The target is a type II toxin-antitoxin system VapC family toxin from Actinomycetes.

Target sequence: MAGRRVAGDGTLVLDSEGLSKLVSGDARARSYLEIARGRRARVVVSAITLTEVLRGGAGDVLVHRVLSRIAIVPVSAEIARAAGELLGATGLSGHRCAIDAVVAATALDLARPVVILTSDPDDLNQLVDEPERPKHERVVVRHV

Starting minibinder: MLTEEEKEEKEFLKEIVDFGLFWIKAAEASGSSDSLTFEQLQAILSKYIKKFRKQMKKKRKKKQ

Co-folded model of the target and the binder:
Amino acid sequence: MAGRRVAGDGTLVLDSEGLSKLVSGDARARSYLEIARGRRARVVVSAITLTEVLRGGAGDVLVHRVLSRIAIVPVSAEIARAAGELLGATGLSGHRCAIDAVVAATALDLARPVVILTSDPDDLNQLVDEPERPKHERVVVRHV
Amino acid sequence: MLTEEEKEEKEFLKEIVDFGLFWIKAAEASGSSDSLTFEQLQAILSKYIKKFRKQMKKKRKKKQ
Repeated sequence: MAGRRVAGDGTLVLDSEGLSKLVSGDARARSYLEIARGRRARVVVSAITLTEVLRGGAGDVLVHRVLSRIAIVPVSAEIARAAGELLGATGLSGHRCAIDAVVAATALDLARPVVILTSDPDDLNQLVDEPERPKHERVVVRHV
Repeated sequence: MLTEEEKEEKEFLKEIVDFGLFWIKAAEASGSSDSLTFEQLQAILSKYIKKFRKQMKKKRKKKQ
């Protein structure tokens, strides 16, 4: 019964690699962003991703420019708990995969369809796996 | 190398088309939005194939 309730516009989630490629002007990342915006999908990053890409230096100016055009989703206690449960269910290392688990938990809570852009899809694919949900409703992980 | 460049270019185009079609199909399934058209997707492809080619040239020069 918890199908897609939003108008079907959907959400594009960037992990740190996806965000970094947008900042550097990568053609693939920029084309994905422009397509998502043409579709009126919401474009987001988890707030945890900021810890990976911001360092307080001059390079942050370019990151902030990109961030001004996308939404930052806070990490609530509920999302953090969900991330821990994903690590437990998958058996993935909490030390290695904590940030991916937060990104996955965030994506699983967003309006569908949801696509995550990442350069390393293997762990995220395991973390977002929903075998009991119809395939067309599942969170999709795409390489960027 | 024409063959390797052509492979990378075809892969780029395929990835972008597949991504665009995903969103178009999702809009059809929901019956909600139709803001992304095939014409818009074609325009995006034309724009970014040029940038992709430039990006790949830079990568090859750095390897030299």

All structures and binding outcomes here come from computation rather than experiment.

## Variant 1

The binder gets leucine in place of Phe22, which rests against target Pro113, Val115 and Val140, and valine in place of Ser33, a loop residue with no steady contact. It is predicted to bind far worse, so the starting design stays. No reliable complex emerges, though leucine may cover that hydrophobic patch less well than a ring.

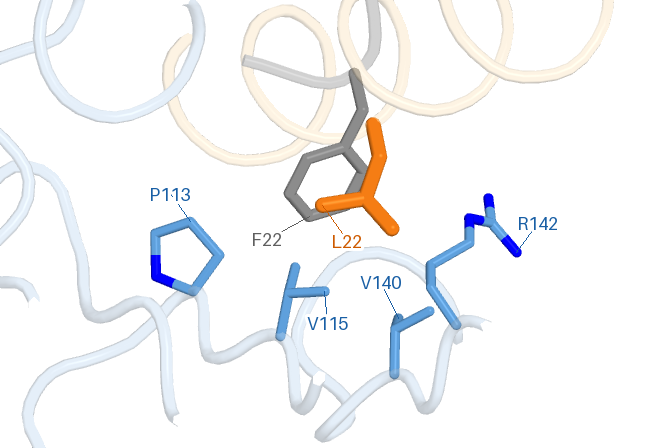
Leucine (orange) in place of Phe22 (gray), with target Pro113, Val115 and Val140 (blue). Throughout, dashed lines are the polar contacts of just the one model drawn; only those that persist from model to model count as bonds in the text.

## Variant 2

Aspartate goes in place of both Glu15, salt-bridged to target Arg28, and Tyr48, which lies along target Ala27, Arg30 and Ser31 and hydrogen-bonds to Glu34. Predicted binding is far worse. Asp15 keeps the bridge and adds a backbone hydrogen bond with target Arg142. Asp48 hydrogen-bonds to target Ser31 but sits near Glu34, so repulsion and lost ring packing are plausible causes.

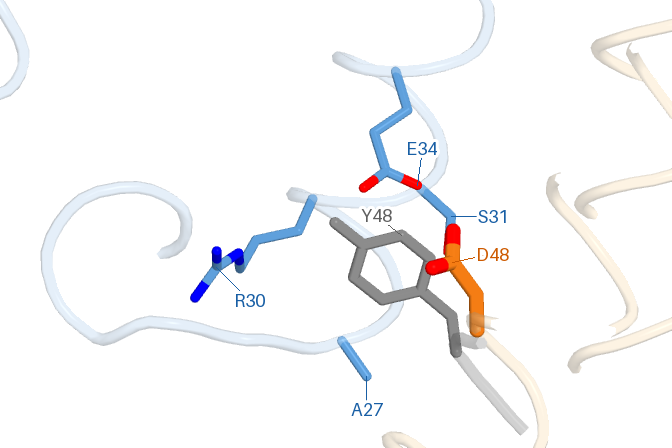
Aspartate in place of Tyr48, with target Ala27, Arg30, Ser31 and Glu34.

## Variant 3

This variant has glutamate in place of both Ser30, which grazes target Gly8 and Arg39, and Gln55, which hydrogen-bonds to target Asp26 and the Ala27 backbone. It is predicted to bind about the same and is not kept. Glu55 retains the backbone bond, perhaps cushioning the cost of a like charge beside target Asp26.

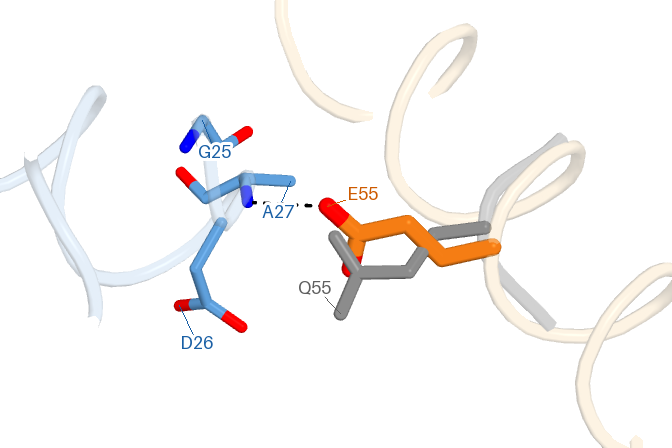
Glutamate in place of Gln55, with target Gly25, Asp26 and Ala27.

## Variant 4

Tyrosine goes in place of Phe19, nestled among target Leu12, Tyr32, Ile35, Val115 and Arg142, and phenylalanine in place of Leu36, which touches target Gly38 and Arg39. Predicted binding hardly moves, and the running best stands. Tyr19 loses target Leu12 but hydrogen-bonds to the Tyr32 backbone, while Phe36 adds target Ile35. Both remain bulky, which probably preserves the packing.

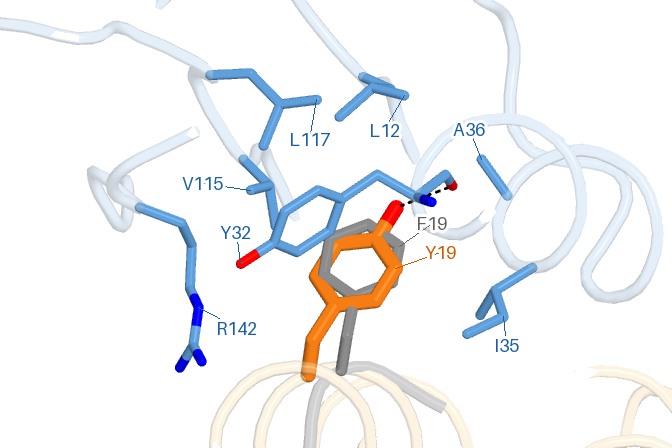
Tyrosine in place of Phe19, with target Leu12, Tyr32, Ile35, Val115 and Arg142.

## Variant 5

Next come serine in place of Ala26, which touches target Pro113, and glutamate in place of Ser32, a loop residue brushing target Asp9. The pair is predicted to bind better and becomes the running best. Ser26 hydrogen-bonds to target Arg39, and binder Gln55 shifts a hydrogen bond from target Asp26 to the Gly25 backbone. Glu32 sits near a like charge, target Asp9, so the serine's bond is a tempting explanation, but neither substitution is tested alone.

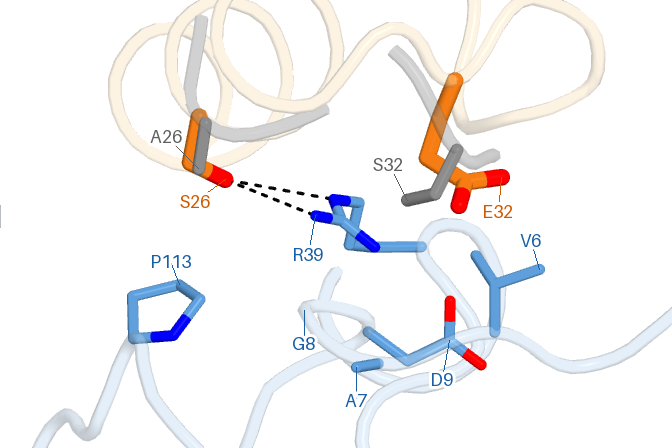
Serine in place of Ala26 and glutamate in place of Ser32, with target Asp9, Arg39 and Pro113.

## Variant 6

The binder's second helix takes aspartate in place of Ile44, which contacts target Ser31, Glu34 and Ile35, and lysine in place of Tyr48, which lies against the same target helix. This is predicted to bind far worse. The binder cannot be placed reliably, possibly because charged groups replace two packing side chains.

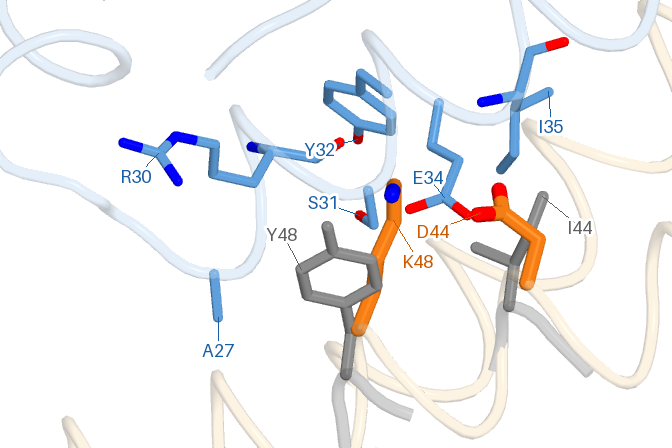
Aspartate in place of Ile44 and lysine in place of Tyr48, overlaid on the earlier pose, with target Ser31, Glu34 and Ile35.

## Variant 7

Methionine goes in place of binder Ala27, which touches target Arg39, and threonine in place of Leu36, which leans on target Gly38 and Arg39 and shares a backbone hydrogen bond with Gly38. Far worse binding is predicted, with no dependable complex. Methionine might crowd the arginine, or threonine might unsettle the binder's loop.

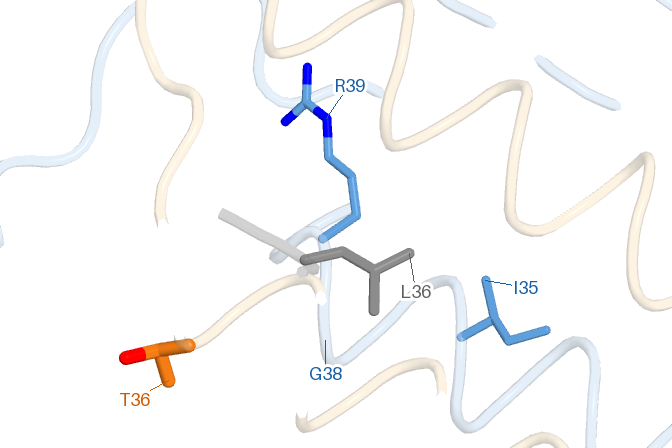
Threonine in place of Leu36, overlaid on the earlier pose, with target Ile35, Gly38 and Arg39.

## Variant 8

Here the binder has alanine in place of Leu36, beside target Gly38 and Arg39, and asparagine in place of Tyr48, the partner of target Glu34. It is predicted to bind far worse and finds no convincing position. Both side chains shrink, so lost packing is a reasonable guess.

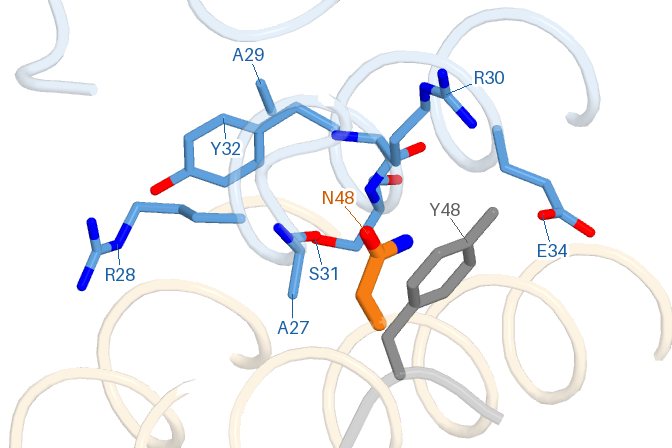
Asparagine in place of Tyr48, overlaid on the earlier pose, with target Ala27, Arg30, Ser31 and Glu34.

## Variant 9

The binder's loop takes lysine in place of Glu32, near target Asp9, and glutamine in place of Leu36, against target Gly38 and Arg39. Predicted binding is much worse. Neither new residue holds a contact, so reversing the charge yields no salt bridge, and binder Ser26 loses its bond to target Arg39. The loop may need a bulky hydrophobic anchor at position 36.

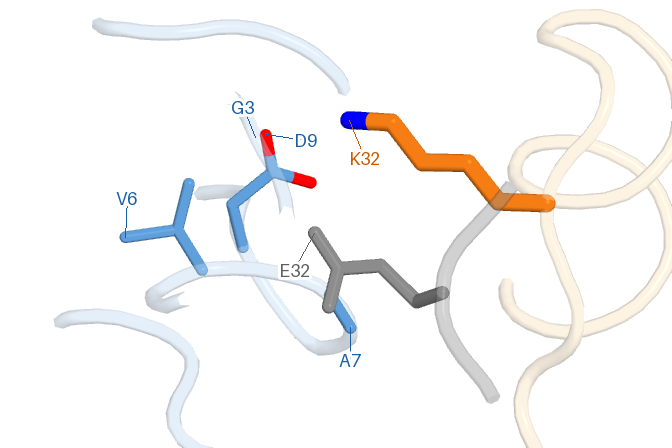
Lysine in place of Glu32, with target Val6, Ala7 and Asp9.

## Variant 10

Asparagine goes in place of Ser30, at the fringe of target Gly8 and Arg39, and phenylalanine in place of Ile44, against target Ser31, Glu34 and Ile35. The variant is predicted to bind far worse. No trustworthy structure results, but the ring may be too large to fit against the target helix.

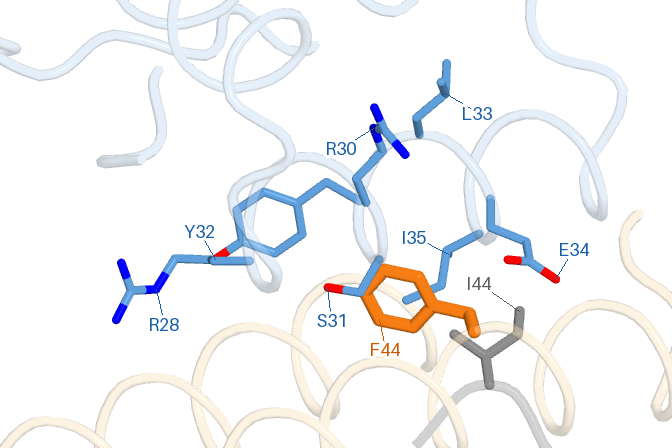
Phenylalanine in place of Ile44, overlaid on the earlier pose, with target Ser31, Glu34 and Ile35.

## Variant 11

The binder's first helix gets aspartate in place of Glu15, salt-bridged to target Arg28, and valine in place of Ile16, which touches target Ser31 and Tyr32. Predicted to bind better, this becomes the running best. Both shorter residues keep those contacts, and Asp15 adds a backbone hydrogen bond with target Arg142. The helix may sit more snugly, though the credit cannot be divided. The result also points to Asp48 as the likelier problem in variant 2.

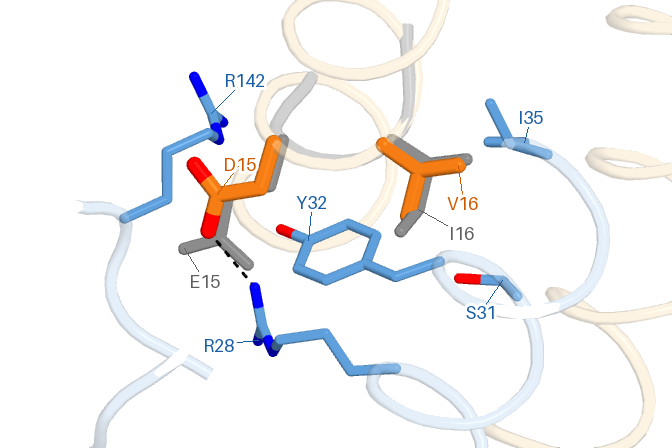
Aspartate in place of Glu15 and valine in place of Ile16, with target Arg28, Ser31, Tyr32 and Arg142.

## Variant 12

Isoleucine in place of Leu45 and arginine in place of Lys63 alter second-helix positions with no steady target contact. Predicted binding is essentially unchanged, and neither is kept. The new residues also stay off the target, which probably explains why.

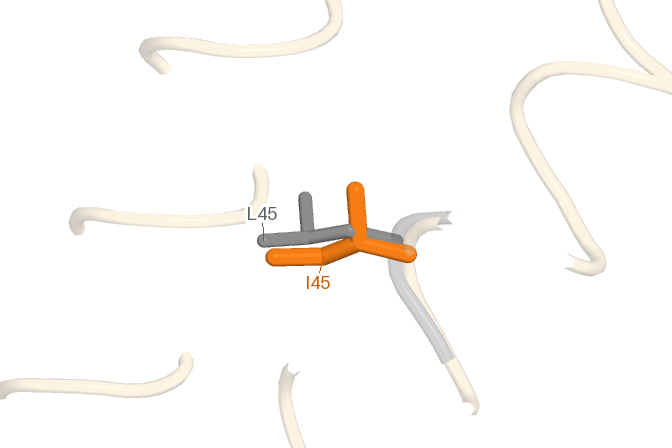
Isoleucine in place of Leu45, with no target residue near enough to draw.

## Variant 13

Aspartate goes in place of Gln40, which has no lasting contact, and valine in place of Lys51, which skims target Ala27. The variant is predicted to bind about as well as the running best, which stays. Binder Val51 and Phe52 now meet target Ala27, but Tyr48 loses it and Val16 loses target Tyr32, so gains and losses may cancel.

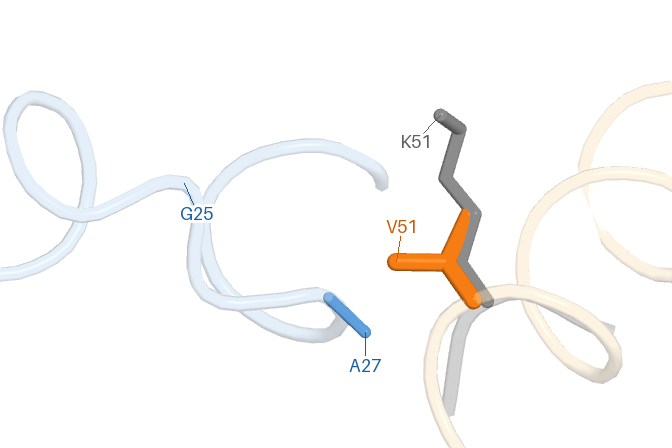
Valine in place of Lys51, with target Gly25 and Ala27.

## Variant 14

Leucine goes in place of both Asp15, which engages target Arg28 and Arg142, and Tyr48, which hydrogen-bonds to target Glu34. The prediction is far worse binding, without a reliable complex. Leucine's side chain supplies neither a salt bridge nor a hydrogen bond, suggesting that hydrophobicity alone is insufficient at one or both sites.

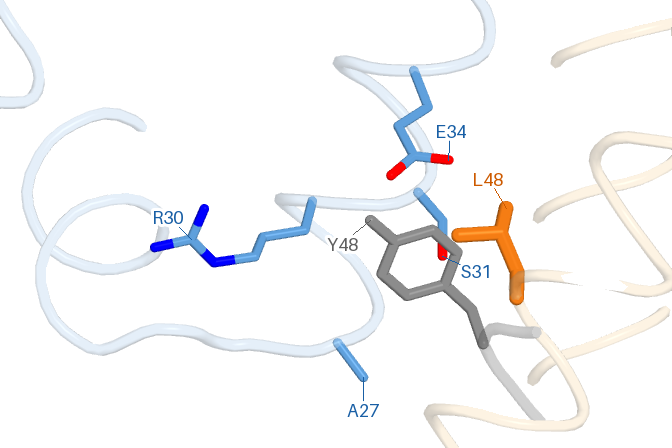
Leucine in place of Tyr48, with target Ala27, Arg30, Ser31 and Glu34.

## Variant 15

This one carries tyrosine in place of Leu41, which touches target Ile35, and asparagine in place of Lys47, salt-bridged to target Glu34. It is predicted to bind far worse, and its placement is uncertain. Crowding by the ring, loss of the positive charge, or both could be responsible.

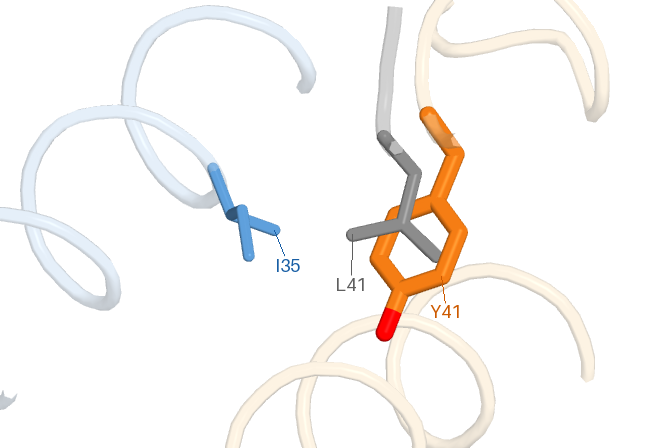
Tyrosine in place of Leu41, with target Ile35.

## Variant 16

Alanine in place of Val17 and glutamine in place of Met56 change one residue in each binder helix, neither in steady contact with the target. Binding is predicted to be similar, so the running best remains. Both new residues likewise lie outside the interface, the likely reason.

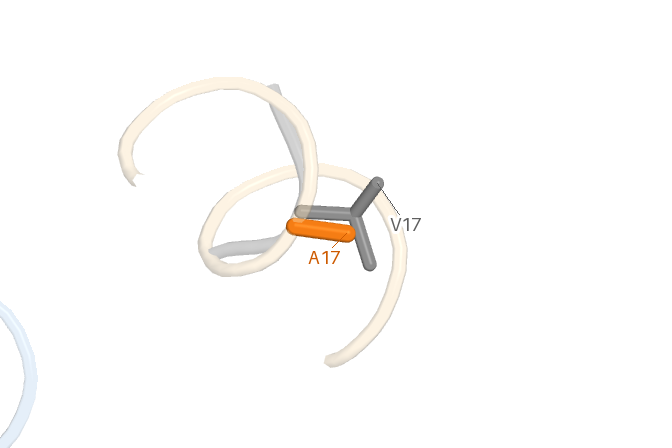
Alanine in place of Val17, with no target residue near enough to draw.

## Variant 17

Glutamine goes in place of Glu11, which brushes target Arg28, and valine in place of Lys51, which skims target Ala27. Predicted binding stays about level, and the pair is not kept. The contacts shift as in variant 13, suggesting that Val51 makes an even trade.

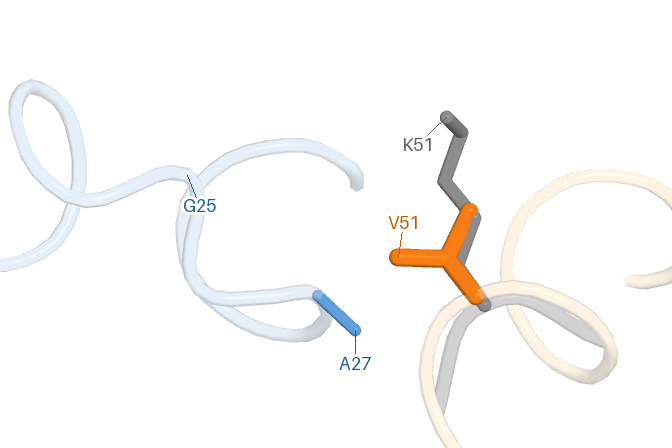
Valine in place of Lys51, beside target Gly25 and Ala27.

## What the predictions favor

The best design overall is variant 11: MLTEEEKEEKEFLKDVVDFGLFWIKSAEASGESDSLTFEQLQAILSKYIKKFRKQMKKKRKKKQ

It carries Asp15, Val16, Ser26 and Glu32, and is predicted to bind far better than the start, with a confidently modelled interface.

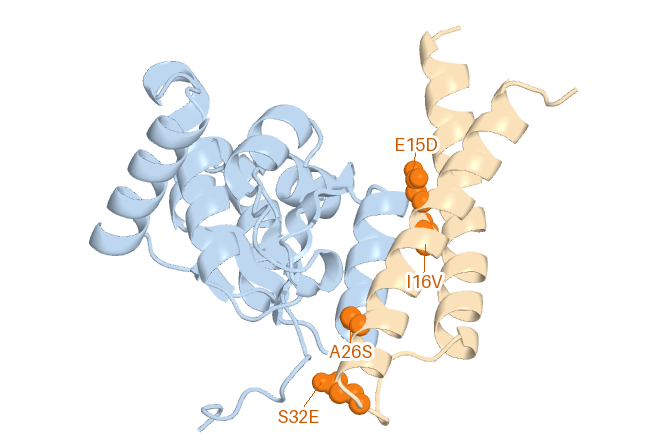
The final complex, with the target pale blue, the binder pale orange and side chains that differ from the start as orange spheres.

On the binder's first helix, the predictions favor an aromatic core. Phe19, Phe22 and Trp23 cover a largely hydrophobic target surface that includes Tyr32, Ile35, Pro113, Val115 and Val140. Tyrosine appears tolerated at 19, while Trp23 is never varied. Around that core they favor compact residues: an acid at 15 for target Arg28, valine at 16, serine at 26 to hydrogen-bond with target Arg39, and probably something small at 27.

In the binder's loop, position 36 seems to need a large hydrophobic side chain, either leucine or phenylalanine, and Asp34 forms a modelled salt bridge with target Arg40. On the second helix, the favored set is aliphatic Leu41 and Ile44 against target Ile35, Lys47 and Tyr48 engaging target Glu34, and Gln55 bonding to the target backbone.

The predictions argue against replacing Tyr48, putting small or polar residues at 36, shrinking Phe22, adding rings at 41 or 44, placing an acid at 44, or removing the charge at 15 or 47. Since all substitutions come in pairs, these cautions are inferences, best supported at binder positions 36 and 48, where several variants agree.